The target is a YolD-like family protein from Staphylococcus, or possibly one domain of it: MLKNKTKQKSLHFKIMNNEPATVEYWQAGYFQQIQSSIRKIDILNNRLLLAMENEIAEIPMSQITQIH

The starting design is a 78-residue minibinder: NKLEAIYKKALKRVDSMPISPKQRKEAREAVDDEYEVAKEVKKELGLSDESEDAPFFFQLFGFLLLFMINQIIRNNSQ

Here is the predicted structure of the unmutated complex.
């Protein structure tokens, strides 16, 4: 998460406009990076659902290190 | 209003957590900053509470609040 208000605002607009965001996360000991649109948020289970061409990737909040 | 309700819930969460005064201050500031950003974004997008995109916008705001709180705690716990 970026502390700069301009960057925070840009991220909000990017996601609301269905523009690809970069999600950095750890999975099974591997640092990974995905650039995709965020189309759904499972707030009850704290997961991001990324809309990829042929599948939906679900990333738990606890594994996310940065979104930009 | 819905945005304010989510904000107040996040502040209540921060205040109830067993964290240091420094972590609590930092988390409150981050929550305040994100609330101001969310208000600006909602206005600039022209969203009302009845907008089709409003539910997603509120979920995004809630998610980012919780994410920021957890990041602050994680960074200061190690």
């Amino acid at each position: 998460m970026l502390k700069n208000k301009t960057k925070q605002k840009s991220l909000h607009f990017k996601i609301m406009n269905n523009e690809p965001a970069t999600v950095e996360y750890w999975q099974a000991g591997y640092f990974q990076q995905i650039q995709s649109s965020i189309r759904k948020i499972d707030i009850l289970n704290n997961r991001l659902l990324l809309a990829m061409e042929n599948e939906i990737a679900e990333i738990p909040m606890s594994q996310i290190t940065q979104i930009h | 209003n819905k945005l304010e309700a989510i904000y107040k819930k996040a502040l209540k969460r921060v205040d109830s957590m067993p964290i240091s005064p420094k972590q609590r201050k930092e988390a409150r500031e981050a929550v305040d900053d994100e609330y101001e950003v969310a208000k600006e974004v909602k206005k600039e997008l022209g969203l009302s509470d009845e907008s089709e995109d409003a539910p997603f916008f509120f979920q995004l705001f809630g998610f980012l609040l919780l994410f920021m709180i957890n990041q602050i705690i994680r960074n200061n716990s190690q």

The site has two adjoining parts. A target helix presents Lys5, Gln8, Lys9, His12, Phe13 and Met16 to the binder's second helix. The binder's third helix also meets that target helix, then lies across a largely hydrophobic patch that includes target Ile41, Leu48, Met61 and Ile64. All structures and effects on binding described here are computed, not measured.

## Candidate 1: Leu66Arg

Compared with the starting design, the predicted binding outcome for Leu66Arg is a wash. In the binder's third helix, Leu66 rests against target Met61. Arginine keeps that contact and adds hydrogen bonds to target Asn46 and the Ile43 backbone. The cost of taking a charged group out of water may cancel their benefit, and leucine stays.

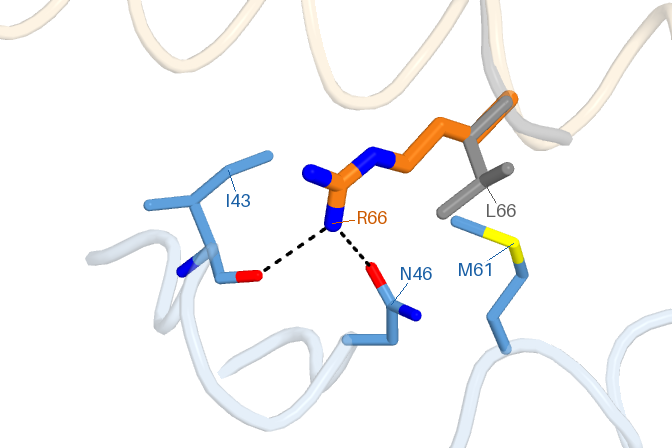
Leu66Arg beside target Ile43, Asn46 and Met61, with the old side chain gray, the new one orange and target residues blue. Throughout, dashed lines are the polar contacts of just the one model drawn; a bond that most other predictions lack is treated as absent in the text.

## Candidate 2: Glu34Leu

In the modelled complex, Glu34Leu binds about as favorably as the starting design. This second-helix position trades a hydrogen bond to target His12 for packing against target Gln8 and His12. The exchange appears even, and the change is not kept.

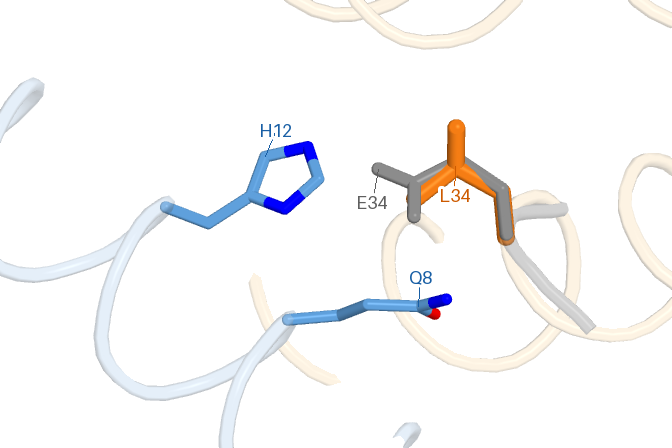
Glu34Leu with target Gln8 and His12.

## Candidate 3: Glu34Asn + Leu60Tyr

According to the prediction, Glu34Asn + Leu60Tyr binds far worse than the starting design. The shorter Asn34 loses the hydrogen bond to target His12. In the third helix, Tyr60 keeps target Ile15 and Ile41 but leaves Met16 for Leu11 and His12. A bulky, polar-tipped ring may fit poorly in leucine's place, though either change could be responsible.

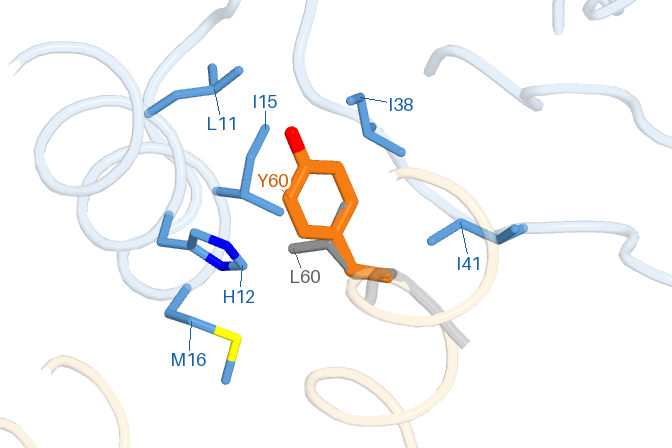
Leu60Tyr among target Leu11, His12, Ile15, Met16 and Ile41.

## Candidate 4: Glu44Gln + Leu47Pro

The Glu44Gln + Leu47Pro variant is expected to bind worse than the starting design. Neutral Gln44, in the second helix, still leans on target Phe13 but loses the salt bridge to target Lys9. Proline in the following loop removes a glancing contact with target Met16. The lost charge, a stiffer loop or both could account for the decline.

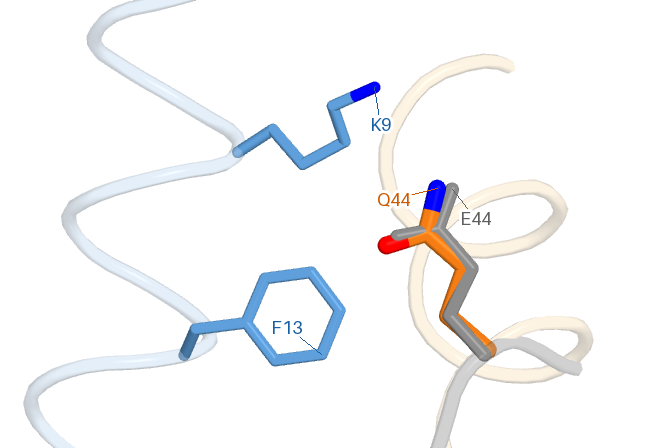
Glu44Gln with target Lys9 and Phe13.

## Candidate 5: Phe63Tyr

Against the starting design, the computed binding outcome for Phe63Tyr is a large loss. From the third helix, Phe63 nestles among target Ile41, Asn46, Arg47, Leu48 and Met61. Tyrosine loses target Asn46 and Arg47, and binder Phe56 parts from target Lys40. The added hydroxyl probably lacks room or a polar partner in this pocket.

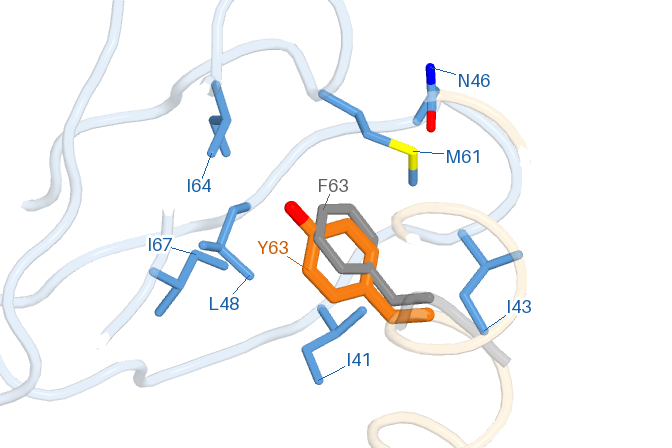
Phe63Tyr among target Ile41, Asn46, Leu48 and Met61.

## Candidate 6: Gln59Trp

In the modelled complex, Gln59Trp binds far less favorably than the starting design. This third-helix side chain switches from target Ile41 to Ile43. Meanwhile, binder Phe56 loses target Lys40 and Ile41, and binder Phe63 loses target Asn46, suggesting that the large indole pushes its neighbors out of place.

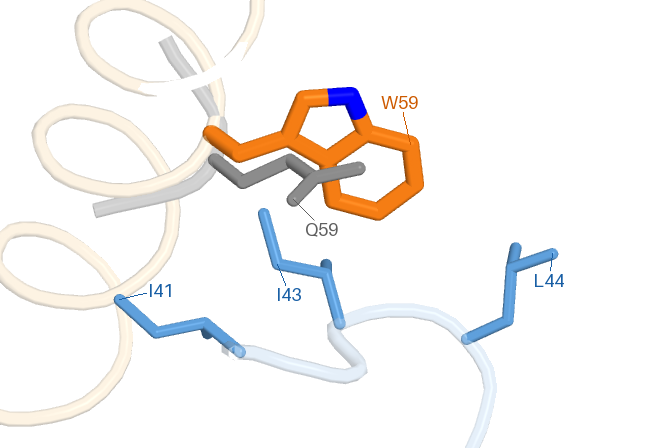
Gln59Trp near target Ile41, Ile43 and Leu44.

## Candidate 7: Leu45Val

The prediction has Leu45Val binding worse than the starting design. Late in the second helix, Leu45 spans target Phe13 and Met16. Valine reaches only Phe13, and the distant salt bridge between binder Asp33 and target Lys5 also disappears. Valine's shorter reach and weaker preference for helices are plausible causes.

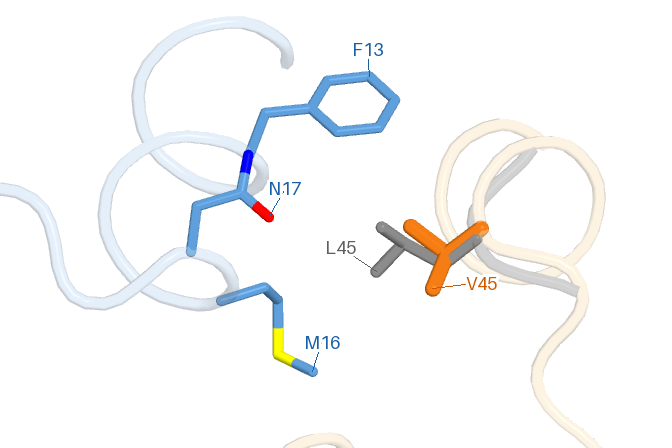
Leu45Val with target Phe13, Met16 and Asn17.

## Candidate 8: Asp53Arg

The Asp53Arg variant is predicted to bind better than the starting design. Early in the third helix, Asp53 only grazes target Met16. Arginine lies against that methionine and hydrogen-bonds to its backbone, probably helped by a long side chain that ends in hydrogen-bond donors. The change is carried forward, making this the best design so far.

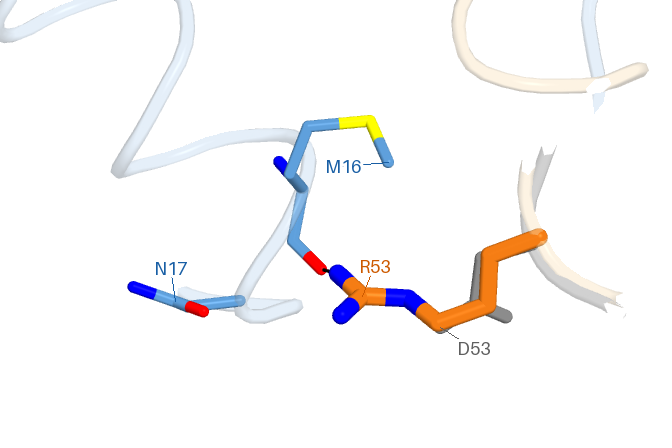
Asp53Arg beside target Met16 and Asn17.

## Candidate 9: Phe57Asn

Relative to the best design so far, the predicted binding outcome for Phe57Asn is a large loss. In the third helix, Phe57 presses against target Met16, whereas small, polar asparagine just skims the surface. Binder Arg53 loses its new hydrogen bond, and binder Asp33 separates from target Lys5. The ring may therefore brace the interface beyond its own contact.

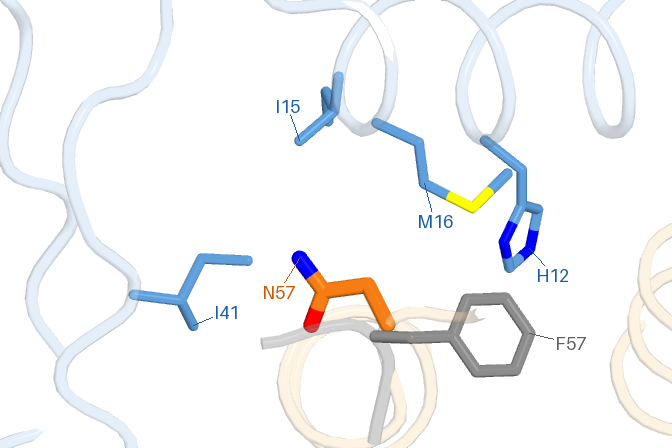
Phe57Asn with target His12, Ile15, Met16 and Ile41.

## Candidate 10: Phe63Tyr

Modelled this time with binder Arg53 present, Phe63Tyr binds far less favorably than the best design so far. Tyrosine picks up target Ile67 but gives up Asn46, Arg47 and Ile64, while binder Glu34 loses a hydrogen bond to target Gln8. The same result in two backgrounds strengthens the inference that this pocket tolerates the hydroxyl poorly.

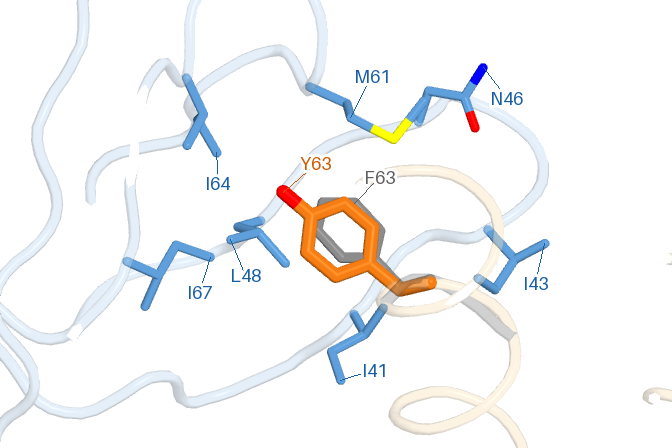
Phe63Tyr among target Ile41, Asn46, Leu48, Met61, Ile64 and Ile67.

## Candidate 11: Asp33Met

According to the prediction, Asp33Met binds better than the best design so far. In the second helix, Asp33 forms a salt bridge with target Lys5, whereas methionine lies along target Lys3, Lys5 and Gln8. Binder Glu40 now pairs with target Lys5, and binder Val37 gains contact with target His12. The design seems to profit from extra packing while the lysine keeps an acidic partner. Met33 is carried forward with Arg53.

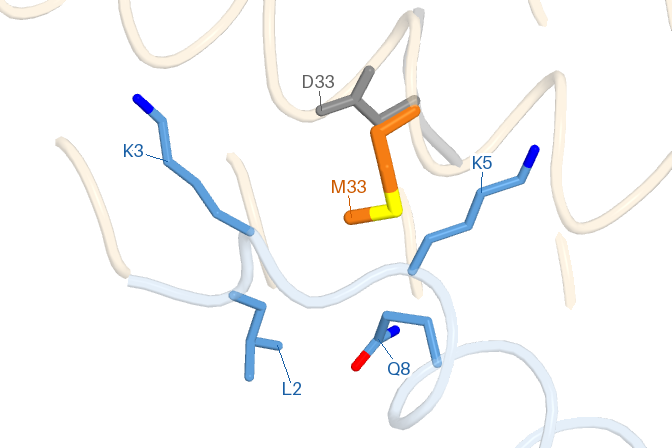
Asp33Met beside target Lys3, Lys5 and Gln8.

## Candidate 12: Glu36Asp + Phe58His

The Glu36Asp + Phe58His variant is expected to bind about as well as the best design so far. Either acid at second-helix position 36 merely brushes target Lys5, and neither ring at third-helix position 58 engages the target consistently. Neither change is kept.

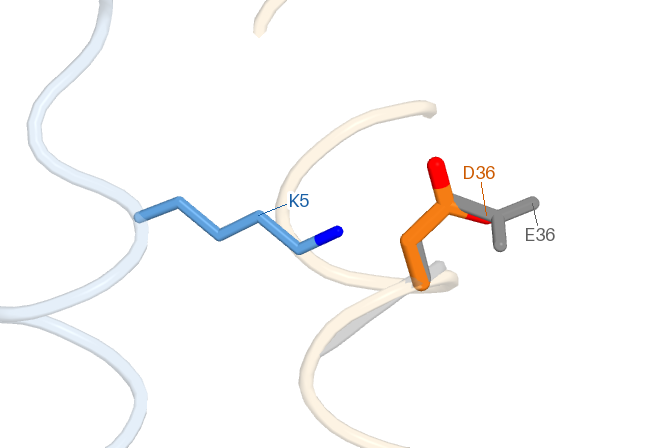
Glu36Asp near target Lys5.

## Candidate 13: Gly62Arg

Set against the best design so far, the computed binding outcome for Gly62Arg is a wash. Gly62, in the third helix, has no lasting target contact, while arginine reaches target Ile43. That addition alone appears insufficient, so the candidate is set aside.

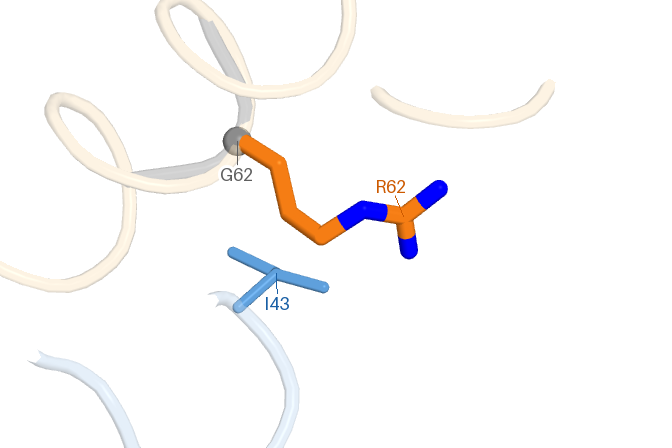
Gly62Arg beside target Ile43.

## Candidate 14: Met68Glu

In the modelled complex, Met68Glu binds about as favorably as the best design so far. Both side chains at this third-helix position hardly reach target Gln8, which may be why a new charge matters so little. Methionine stays.

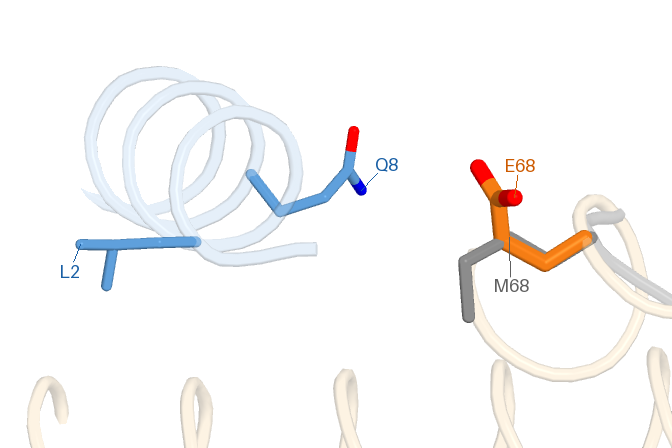
Met68Glu near target Leu2 and Gln8.

## Candidate 15: Val37Gln + Phe57Tyr

The prediction has Val37Gln + Phe57Tyr binding worse than the best design so far. From the second helix, Val37 fits among target Lys5, Gln8, Lys9 and His12, where glutamine makes only faint contacts. Binder Tyr57 keeps target Met16 and adds a hydrogen bond to target His12, but binder Met33 loses target Gln8 and binder Glu40 loses its salt bridge to target Lys5. Losing the compact valine may loosen the helix, although neither change is tested alone.

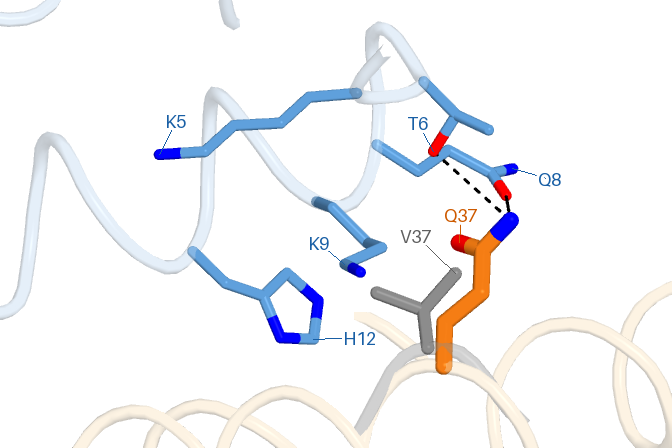
Val37Gln among target Lys5, Thr6, Gln8, Lys9 and His12.

## Candidate 16: Asn76His

The Asn76His variant is predicted to bind about as well as the best design so far. Near the end of the third helix, neither residue stays in touch with the target, and the change is not kept.

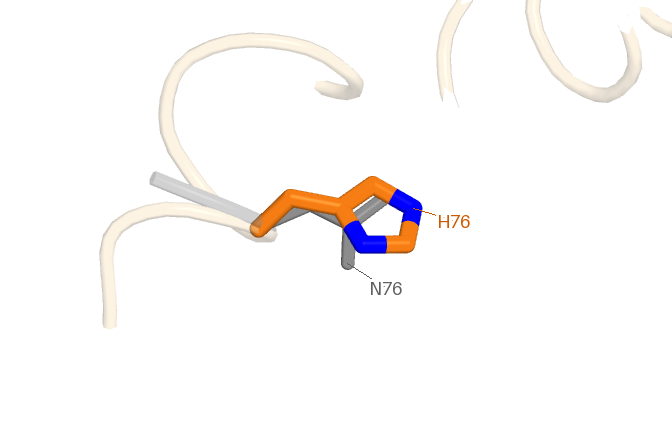
Asn76His, with no target residue close enough to draw.

## Candidate 17: Gln59Asp + Gly62Arg

Compared with the best design so far, the predicted binding outcome for Gln59Asp + Gly62Arg is a gain. Asp59 keeps glutamine's contact with target Ile41 and adds target Ile43, which Arg62 also meets. Binder Val41 loses contact with target Lys9.

Because Gly62Arg alone makes little difference, the gain seems to need Asp59, by itself or together with Arg62. The short aspartate may fit where tryptophan crowds its neighbors, and opposite charges a turn apart could steady the helix. Both changes are carried forward.

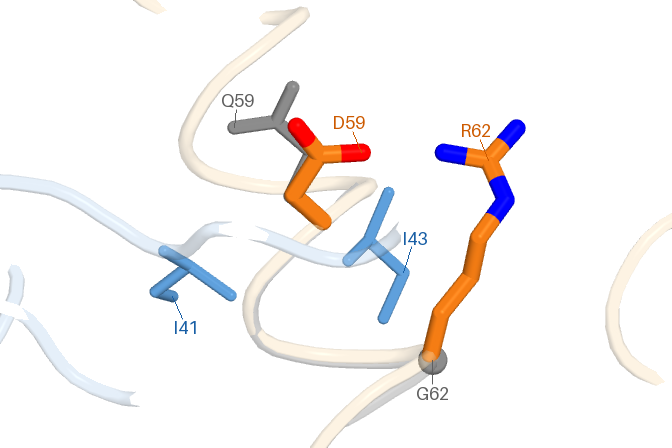
Gln59Asp + Gly62Arg with target Ile41 and Ile43.

## Candidate 18: Arg74Thr

In the modelled complex, Arg74Thr binds about as favorably as the best design so far. Late in the third helix, Arg74 hydrogen-bonds to the backbone of target Ser62 and Ile64, while threonine holds no contact. The contacts do not explain why this costs so little. Arginine stays.

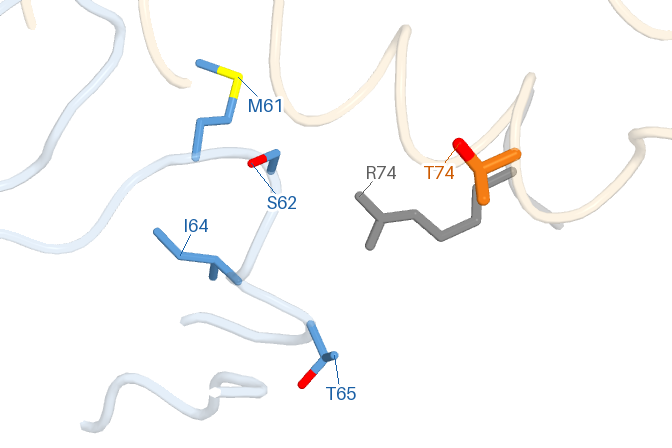
Arg74Thr near target Met61, Ser62, Ile64 and Thr65.

## Candidate 19: Glu36Gln

According to the prediction, Glu36Gln binds much like the best design so far. Both side chains only graze target Lys5, so the charge at this binder position appears dispensable. The change is not kept.

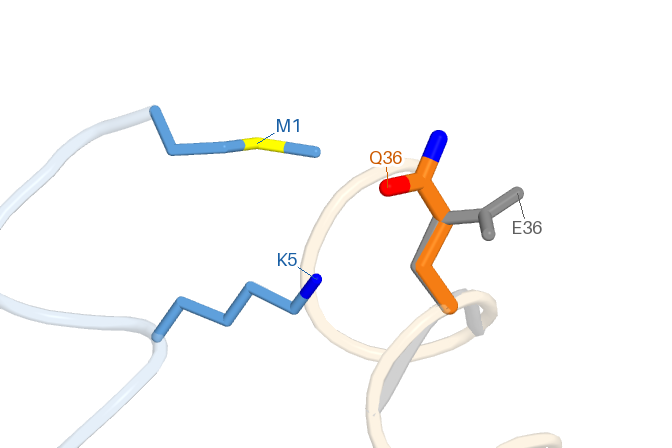
Glu36Gln near target Met1 and Lys5.

## What the target wants from a binder

The best design overall is candidate 17, which carries Asp33Met + Asp53Arg + Gln59Asp + Gly62Arg. It is predicted to bind far better than the starting design, and its interface is modelled with confidence.

Its sequence is: NKLEAIYKKALKRVDSMPISPKQRKEAREAVDMEYEVAKEVKKELGLSDESERAPFFFDLFRFLLLFMINQIIRNNSQ

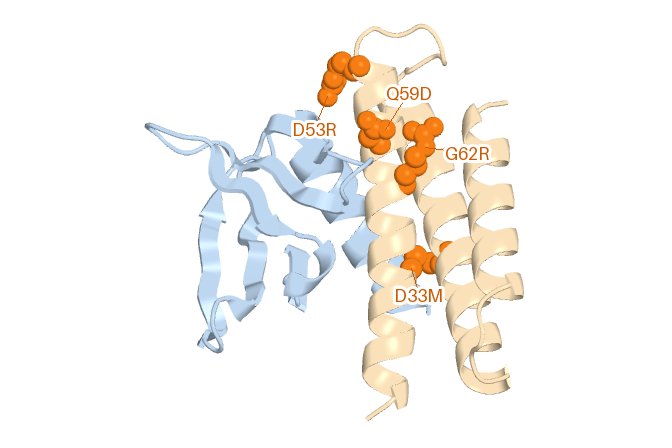
The final complex, with the target pale blue, the binder pale orange and side chains that differ from the start as orange spheres.

Along the binder's second helix, the predictions favor nonpolar packing flanked by acids. Met33 lies against target Lys5 and Gln8, and Leu45 is long enough to span target Phe13 and Met16. Compact Val37 and the salt bridges from binder Glu40 and Glu44 to the target's lysines also look worth preserving, though none is tested in isolation.

On the third helix, they favor arginine at 53 to reach the backbone of target Met16, an aromatic ring at 57 against that same residue, and phenylalanine at 63 in the pocket lined by target Ile41, Leu48 and Met61. Binder Phe56 and Leu60 supply hydrophobic contacts bridging the two parts of the site, while Asp59 with Arg62 suits the surface around target Ile43.

The changes to avoid in the binder are tyrosine at 63, tryptophan at 59, asparagine at 57 and valine at 45, along with the pairs Glu34Asn + Leu60Tyr, Glu44Gln + Leu47Pro and Val37Gln + Phe57Tyr. Binder positions 36, 58, 66, 68, 74 and 76 tolerate the substitutions tried, even where hydrogen bonds come or go, so a new contact alone is no guarantee of better predicted binding.